# What a kinase surface asks of a nanobody

Which part of the target does our binder cover? It is a patch where helices meet the loops beside them, and it offers greasy spots, aromatic rings, exposed backbone and several charged side chains. The target is a protein kinase domain-containing protein from Bilateria, and the sequence shown may be only one domain of it. Protein kinases are enzymes that transfer phosphate groups to other molecules.

Target sequence: MINEGKWTAPEAANYNRFTTKSDVWSFGILLTEITTYGRTPYPGMTNAEVLQQVDAGYRMPCPPVCPLELYEIMCQCWKADPEKRPTFETLQWKLEDLFNLDVSDYREAGSS

The binder is a nanobody, a single antibody domain that grips with three loops, CDR1, CDR2 and CDR3.

Starting binder sequence: QVQLVESGGGLVQAGGSLKVSCAASGRTLHLAYMAWFRQAPGKEREFVSGINLLGDTYYADSVKGRFTISRDNTKNTVSLQMDSLKPEDTAVYYCAASRTYYEGIFKESNLGYWGQGTQVTVSS

Computed backbone of the complex, before any changes:
Amino acid sequence: MINEGKWTAPEAANYNRFTTKSDVWSFGILLTEITTYGRTPYPGMTNAEVLQQVDAGYRMPCPPVCPLELYEIMCQCWKADPEKRPTFETLQWKLEDLFNLDVSDYREAGSS
Amino acid sequence: QVQLVESGGGLVQAGGSLKVSCAASGRTLHLAYMAWFRQAPGKEREFVSGINLLGDTYYADSVKGRFTISRDNTKNTVSLQMDSLKPEDTAVYYCAASRTYYEGIFKESNLGYWGQGTQVTVSS
Repeated sequence: MINEGKWTAPEAANYNRFTTKSDVWSFGILLTEITTYGRTPYPGMTNAEVLQQVDAGYRMPCPPVCPLELYEIMCQCWKADPEKRPTFETLQWKLEDLFNLDVSDYREAGSS
Repeated sequence: QVQLVESGGGLVQAGGSLKVSCAASGRTLHLAYMAWFRQAPGKEREFVSGINLLGDTYYADSVKGRFTISRDNTKNTVSLQMDSLKPEDTAVYYCAASRTYYEGIFKESNLGYWGQGTQVTVSS
């Protein structure tokens, strides 16, 4: 199944490479929807324009009220190399730390 | 309004080193990409180096291994350490920036903030 459009990682859209790391990309896009209260990603752009621009290195700018630290997490999800994107476990830790959540569950990785 | 100010240019002998710096002032929040371009007399302005919000660095082939870009995120300052300078490196060096995160070499036309430039002259 090909998942097209503004939520799809470029390697998935271009080469049909759907992995957990392509899901991490889509999670980054979801974060922009959350921080814009449901605004469609890449406003004013067609799906074809988005793929072309993202392939060239473009990424969405920081949403108006989004903290820089959250934008950095989004940008990490959008690394061109899927292997350089964080895991979902790492994302959970980053978000819990950013929002100062009191989490009693164990973390499998070390610090950071 | 963001303003970019370059410093550190000057005259240096071939094989020498020089560091140019660029400080952003004004409303500098979320400068997600900063870059150096250069323009030699009679030539088009060309990309030299860039650094994004996450610290990824990019270099033109002509400067790889000789130039090192770095960024101080706390002050929105970007620096370019230029080693093993050649007369061909003689140019006005411009600082440029964008609020948009980018993966790769940023096209000159897409950078919205520009400094006035600093002259670097490498004598033979």

Numbering simply runs along each chain as shown, not by an antibody scheme. Both the structures and the binding outcomes here come from computation; nobody has measured them.

On the target, the helices contribute Q53, A56, L68, Y71, E72, C75, Q76 and W78, and the loops contribute G57, Y58, R59, C62, K79 and A80. In the starting model, CDR2 lies over the helix residues from L68 to Q76 and reaches K79, CDR3 follows the loop from A56 to R59, and H30 of CDR1 touches C62 and L68. Each mutant below is compared with the current lead, the best design so far.

## CDR2 and CDR1 over the helices

Q: We begin in CDR2, where the binder's L54 rests against C75 and Q76 of the target. Would L54K strengthen how the binder grips the target?

A: No, the grip is predicted to weaken greatly, and the lead stays as it was. The model finds no trustworthy placement for K54. Probably a charged lysine is a poor replacement for a greasy leucine beside C75.

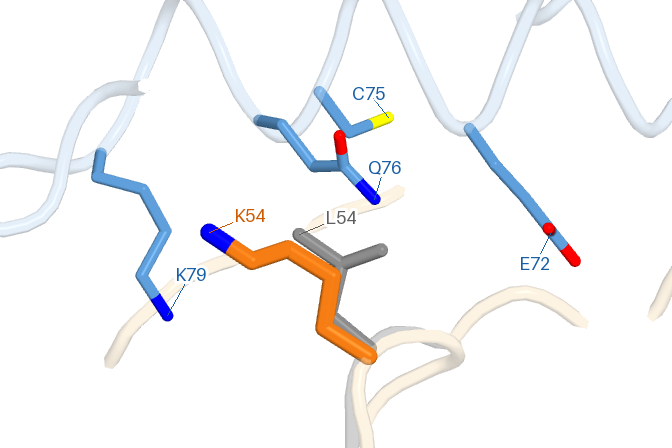
Close-up of L54K, with the old side chain in gray, the new one in orange and target residues E72, C75, Q76 and K79 in blue. Only one of the repeated predictions is pictured each time, with dashes for its possible hydrogen bonds; the description keeps to bonds found in a majority of the models.

Q: Now take two positions together. D56 in CDR2 forms a salt bridge with the target's K79, and T100 in CDR3 lies against Y58. Is the D56W+T100W mutant a better binder than the current lead?

A: No, it is predicted to be a far poorer binder, so neither substitution is kept. Neither tryptophan can be placed reliably. Tryptophan has no charge to offer K79, which may be part of the trouble, but the pair cannot tell us how much each change matters.

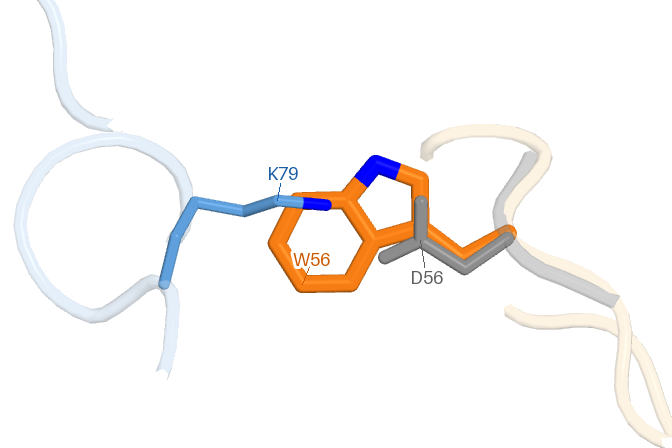
Close-up of D56W, laid onto the earlier design's pose, with target residue K79.

Q: In CDR1, L29 and L31 have no lasting contact with the target. What consequence does L29S+L31I have for binding?

A: Little or none; predicted binding is about unchanged, and the lead keeps both leucines. S29 just grazes L68, I31 still touches nothing, and the backbones of the binder's Y101 and the target's R59 gain a hydrogen bond. Changes so far from the target would be expected to matter little.

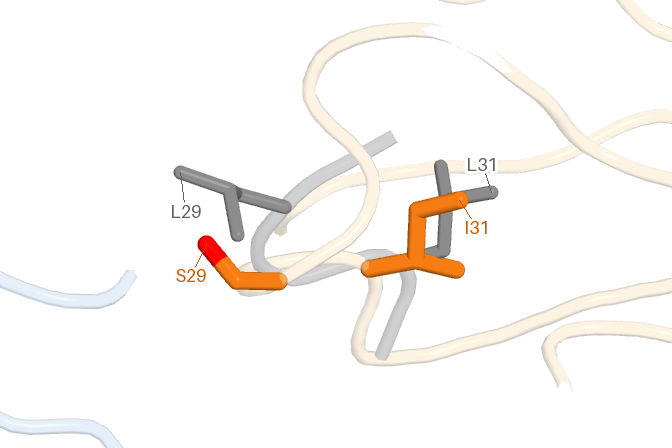
Close-up of L29S+L31I, where no target residue is close enough to be drawn.

## CDR3 and CDR2 side by side

Q: In CDR3, E103 shares a backbone-to-backbone hydrogen bond with G57, lies against R59 and K79, and uses its side chain to hydrogen-bond the backbone of A80. K107, further along, touches nothing on the target. Would E103D+K107P strengthen the grip?

A: Yes, it is predicted to strengthen binding, and both substitutions enter the lead. D103 keeps the hydrogen bonds to G57 and A80 and gains a salt bridge with R59, while P107 still makes no contact. The shorter acid may suit R59 better, though the proline could also contribute.

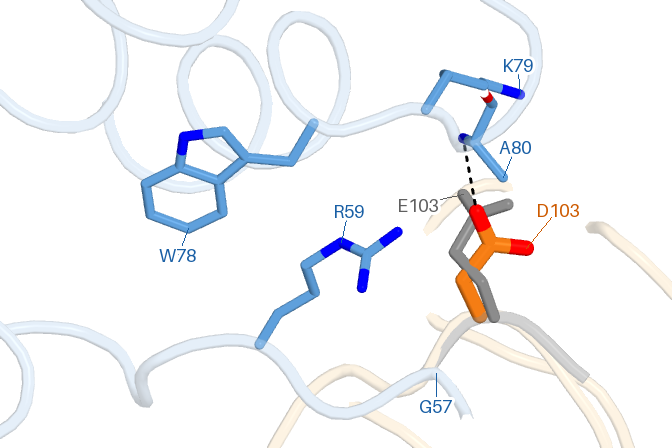
Close-up of E103D, with target residues G57, R59, W78, K79 and A80.

Q: Back in CDR2, L53 covers L68, Y71 and E72, and its neighbor L54 covers E72, C75 and Q76. Is the L53T+L54I mutant a better binder than the current lead?

A: No, it is predicted to be much poorer, and the leucines stay. T53 holds on to Y71 alone, whereas I54 keeps all its contacts and adds K79. The binder's H30 gains Y71, its N73 gains a hydrogen bond to E72, and Y101 trades its contacts with Y71 for a backbone hydrogen bond with R59. Threonine is smaller and more polar than leucine, which may explain the shrinking contact at 53, but the two changes are not separated.

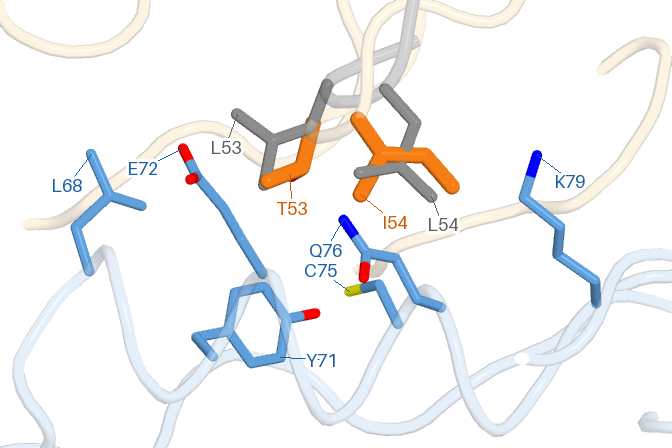
Close-up of L53T+L54I, with target residues L68, Y71, E72, C75, Q76 and K79.

Q: In CDR3, T100 only grazes Y58, R59, P61 and Y71. Y102 does more: it lies on A56, G57 and Y58, and its side chain hydrogen-bonds the backbone of A56. What consequence does T100L+Y102L have for binding?

A: Binding is predicted to become much weaker, and the lead is unchanged. The binder settles in a shifted pose. L100 gains firmer contact with Y58 and P61, but L102 merely skims G57, and D103 loses both its backbone bond to G57 and its salt bridge with R59. Leucine's side chain cannot form the hydrogen bond that tyrosine made, a likely part of the loss, although both positions changed.

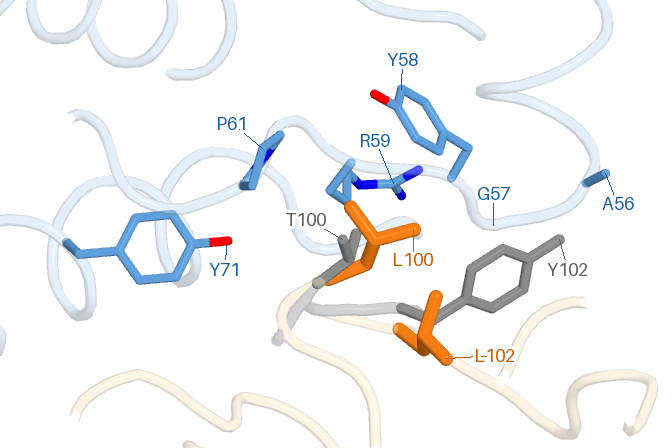
Close-up of T100L+Y102L, with target residues A56, G57, Y58, R59, P61 and Y71.

Q: Two gentler changes in CDR2 come next. L53 lies on L68, Y71 and E72, and D56 pairs with K79. Would L53M+D56E strengthen how the binder grips the target?

A: No, the grip is predicted to weaken, and neither substitution is carried forward. M53 keeps Y71 and E72 but loses L68. E56 has the same charge as D56, yet it only brushes K79 and the salt bridge is gone. Elsewhere L54 loses E72, while T100 gains P61. Glutamate's extra length may fit poorly here, but the methionine could share the blame.

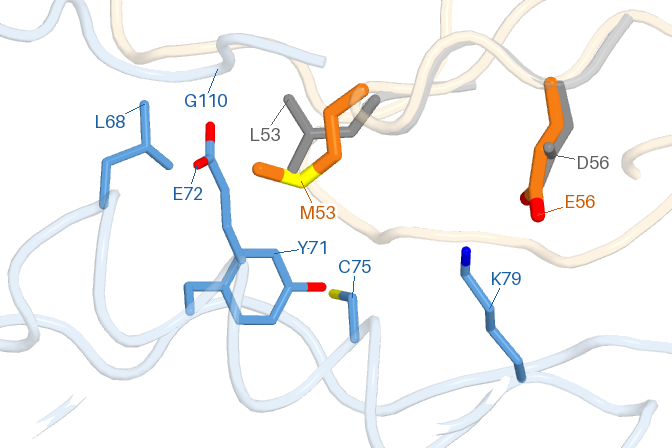
Close-up of L53M+D56E, with target residues L68, Y71, E72, C75, K79 and G110.

## CDR1 beside Y71

Q: A32, in CDR1, is a small residue that only skims the target's Y71. Is the A32K mutant a better binder than the current lead?

A: Yes, it is predicted to be the better binder, and K32 joins the lead. The new side chain lies firmly against Y71, even though H30 loses L68 and Y101 loses its backbone hydrogen bond to Y71. A likely reason is that lysine is longer than alanine and carries a positive charge, which can sit favorably near an aromatic ring.

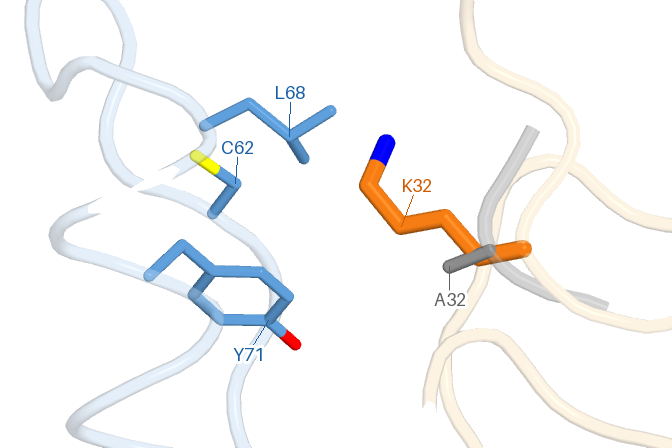
Close-up of A32K, with target residues C62, L68 and Y71.

Q: Next door, L31 has no lasting contact with the target. What consequence does L31I have by itself?

A: Almost none; binding is predicted to stay about level, and L31 remains in the lead. I31 touches nothing either. Swapping one greasy residue for a similar one away from the target plausibly changes little.

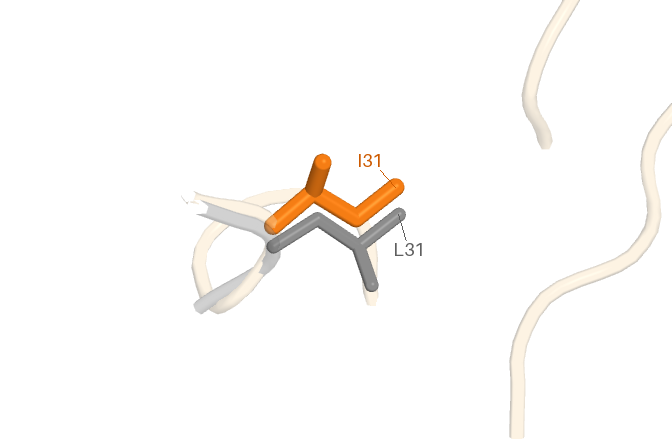
Close-up of L31I, where no target residue is close enough to be drawn.

## CDR3 between loop and helix

Q: Y102 lies on A56, G57 and Y58, with its side chain hydrogen-bonded to the backbone of A56. Would Y102E strengthen the grip?

A: No, it is predicted to weaken the grip severely, and Y102 stays. No dependable pose emerges for E102. Glutamate lacks the aromatic ring and brings a negative charge, so it probably cannot replace tyrosine's broad contact.

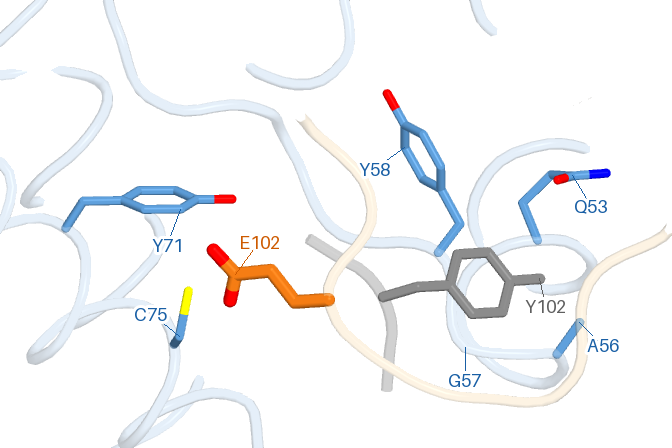
Close-up of Y102E, laid onto the earlier design's pose, with target residues Q53, A56, G57, Y58, Y71 and C75.

Q: R99 and I105 belong to CDR3, but neither has a lasting contact with the target. Is the R99D+I105P mutant a better binder than the current lead?

A: No, it is predicted to be a poorer one, and both original residues remain. D99 and P105 touch nothing on the target, so the contacts leave the loss unexplained. Nor can we say which substitution causes it.

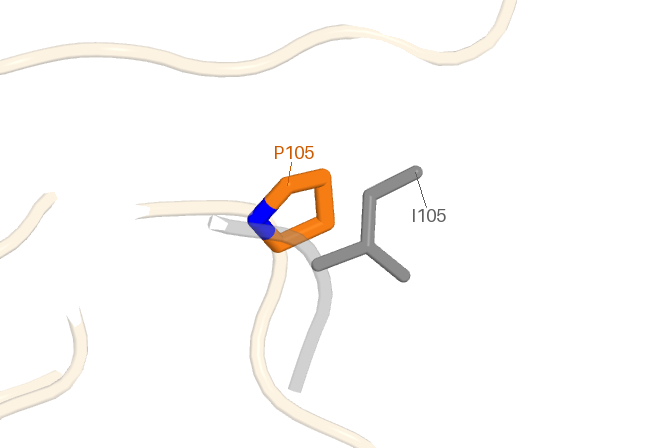
Close-up of I105P, where no target residue is close enough to be drawn.

Q: Y101 sits between loop and helix, against R59, Y71 and C75. What consequence does Y101R have for binding?

A: Binding is predicted to become far weaker, and the lead keeps its tyrosine. The model cannot place R101 with confidence. Arginine gives up the aromatic ring and puts a positive charge near the target's own R59, which is likely to be unfavorable.

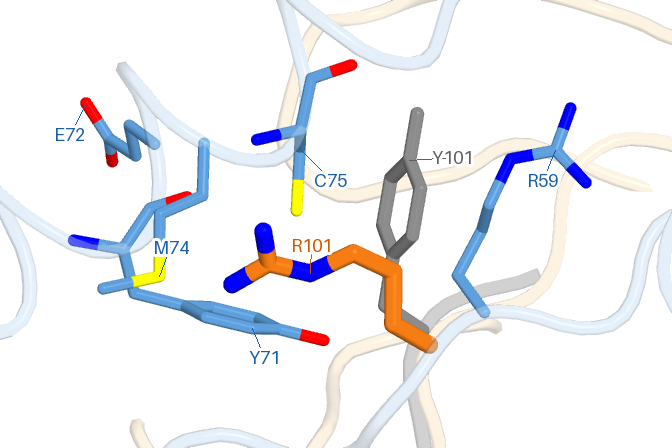
Close-up of Y101R, laid onto the earlier design's pose, with target residues R59, Y71, E72, M74 and C75.

Q: Consider the binder's two acids. D56 pairs with K79. D103 pairs with R59, shares a backbone hydrogen bond with G57, and reaches the backbone of A80 with its side chain. Would D56P+D103L strengthen how the binder grips the target?

A: No, a much weaker grip is predicted, and both aspartates stay. Neither new residue gets a reliable placement. Neither proline nor leucine has a charge to pair with K79 or R59, a plausible cause, though the double mutant does not divide the loss between them.

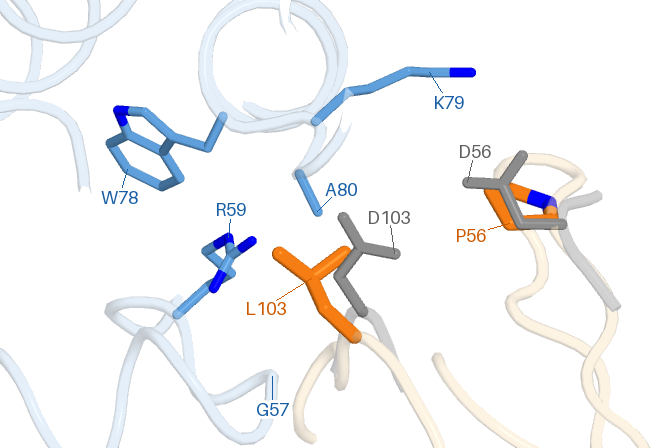
Close-up of D56P+D103L, laid onto the earlier design's pose, with target residues G57, R59, W78, K79 and A80.

Q: What if position 103 returns to glutamate, while P107, which touches nothing, becomes glycine? Is the D103E+P107G mutant a better binder than the current lead?

A: No, it is predicted to be a far poorer binder, so D103 and P107 remain. E103 keeps the hydrogen bonds to G57 and A80 and still lies against R59, but the salt bridge with R59 disappears. That missing charge pairing may matter; the glycine, which also makes no contact, may matter too.

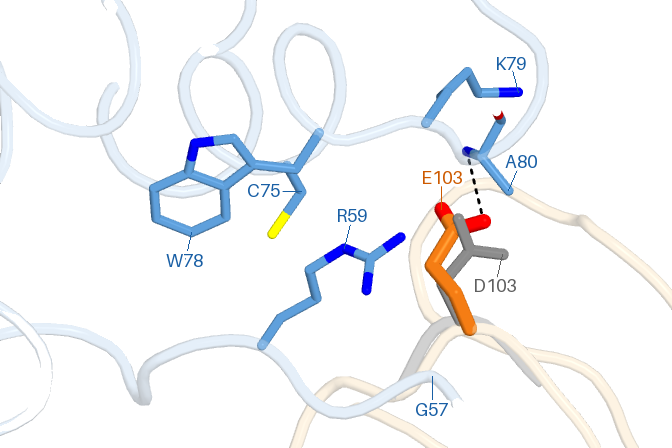
Close-up of D103E, with target residues G57, R59, C75, W78, K79 and A80.

## Where the loops meet the helix

Q: We return to L54 of CDR2, which covers E72, C75 and Q76. What consequence does L54T have for binding?

A: Binding is predicted to become much weaker, and L54 stays. T54 touches only C75. Threonine is smaller and more polar, so it probably leaves too much of this patch uncovered.

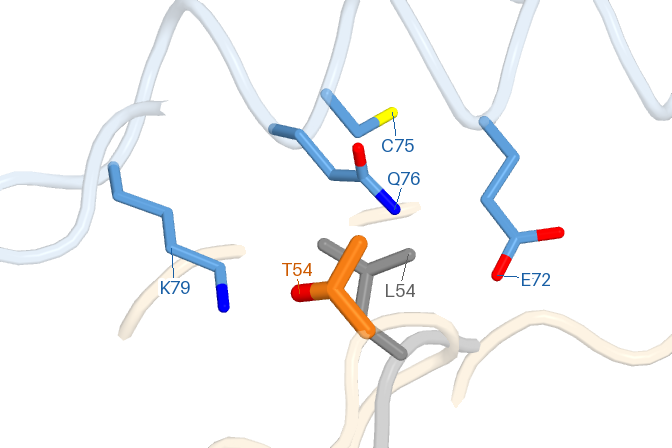
Close-up of L54T, with target residues E72, C75, Q76 and K79.

Q: K32 of CDR1 lies on Y71, and G104 of CDR3 grazes A56 and G57. Would K32I+G104N strengthen the grip?

A: No, it is predicted to weaken the grip greatly, and neither substitution is kept. Yet I32 still lies on Y71, N104 gains a side-chain hydrogen bond to the backbone of A56, and H30 gains L68. The contacts do not account for the loss. Isoleucine does lack lysine's positive charge, but the asparagine may be just as important.

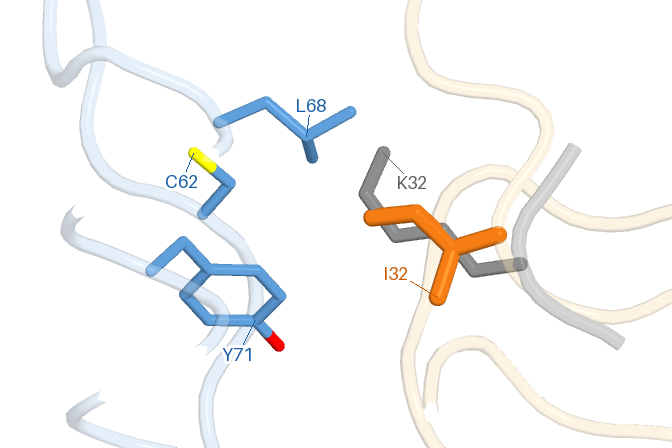
Close-up of K32I, with target residues C62, L68 and Y71.

Q: L29 in CDR1 and R99 in CDR3 both lack lasting contact with the target. Is the L29S+R99D mutant a better binder than the current lead?

A: Yes, it is predicted to be the better binder, and both substitutions join the lead. S29 and D99 touch nothing on the target, so the contacts offer no explanation, and the pair does not show which one helps.

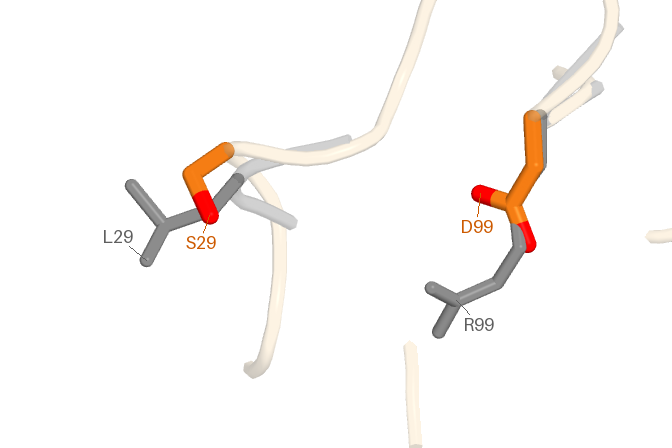
Close-up of L29S+R99D, where no target residue is close enough to be drawn.

Q: Y101 touches R59, Y71 and C75. What consequence does Y101I have for binding?

A: Binding is predicted to become far weaker, and Y101 stays. I101 keeps R59 and C75 but loses Y71. Isoleucine has no aromatic ring, and that is probably what the interface misses.

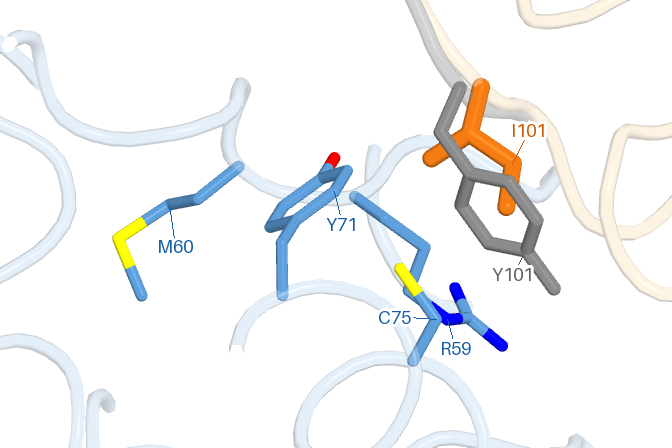
Close-up of Y101I, with target residues R59, M60, Y71 and C75.

The best design overall is therefore the lead carrying L29S, A32K, R99D, E103D and K107P. It is predicted to bind far better than the starting design.

Final binder sequence: QVQLVESGGGLVQAGGSLKVSCAASGRTSHLKYMAWFRQAPGKEREFVSGINLLGDTYYADSVKGRFTISRDNTKNTVSLQMDSLKPEDTAVYYCAASDTYYDGIFPESNLGYWGQGTQVTVSS

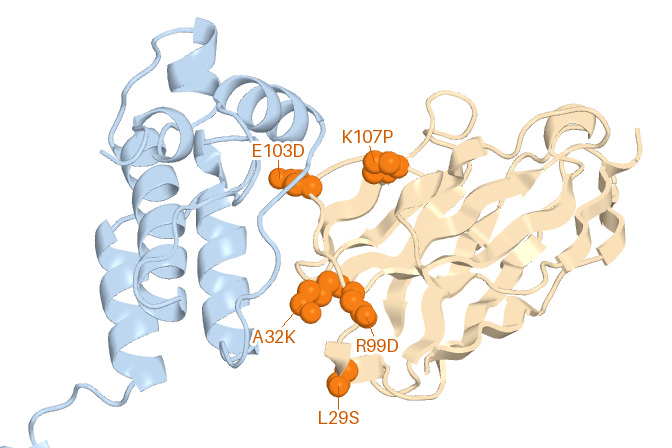
The whole final complex, with the target in pale blue, the binder in pale orange and the side chains that differ from the start as orange spheres.

## What this target wants from a binder

The predictions favor a greasy, well-filling side chain over the helix. At 54, leucine beats lysine and threonine in single mutants; isoleucine fails only alongside L53T, so it remains unsettled. Leucine at 53 also looks best, though threonine and methionine were tried there only in pairs.

CDR3 needs its tyrosines. At 101, both arginine and isoleucine cost a great deal, which favors an aromatic ring against R59, Y71 and C75. At 102, glutamate alone is very costly, and leucine fares badly in a pair, so a tyrosine that covers A56, G57 and Y58 and hydrogen-bonds the A56 backbone looks valuable.

Aspartate is favored at 56, facing K79, and at 103, facing R59. The models suggest that length matters as well as charge, since glutamate does worse at both, but always with a second change present. Beside Y71, lysine at 32 is a clear predicted gain over alanine.

Away from the contacts, be cautious. L31I is nearly neutral, yet L29S+R99D helps and R99D+I105P hurts, for reasons the contacts do not show. What the predictions advise against is charge at 54, lost aromatic rings at 101 and 102, and lost acids at 56 and 103. Position 100 stays open, because its substitutions were never tested alone.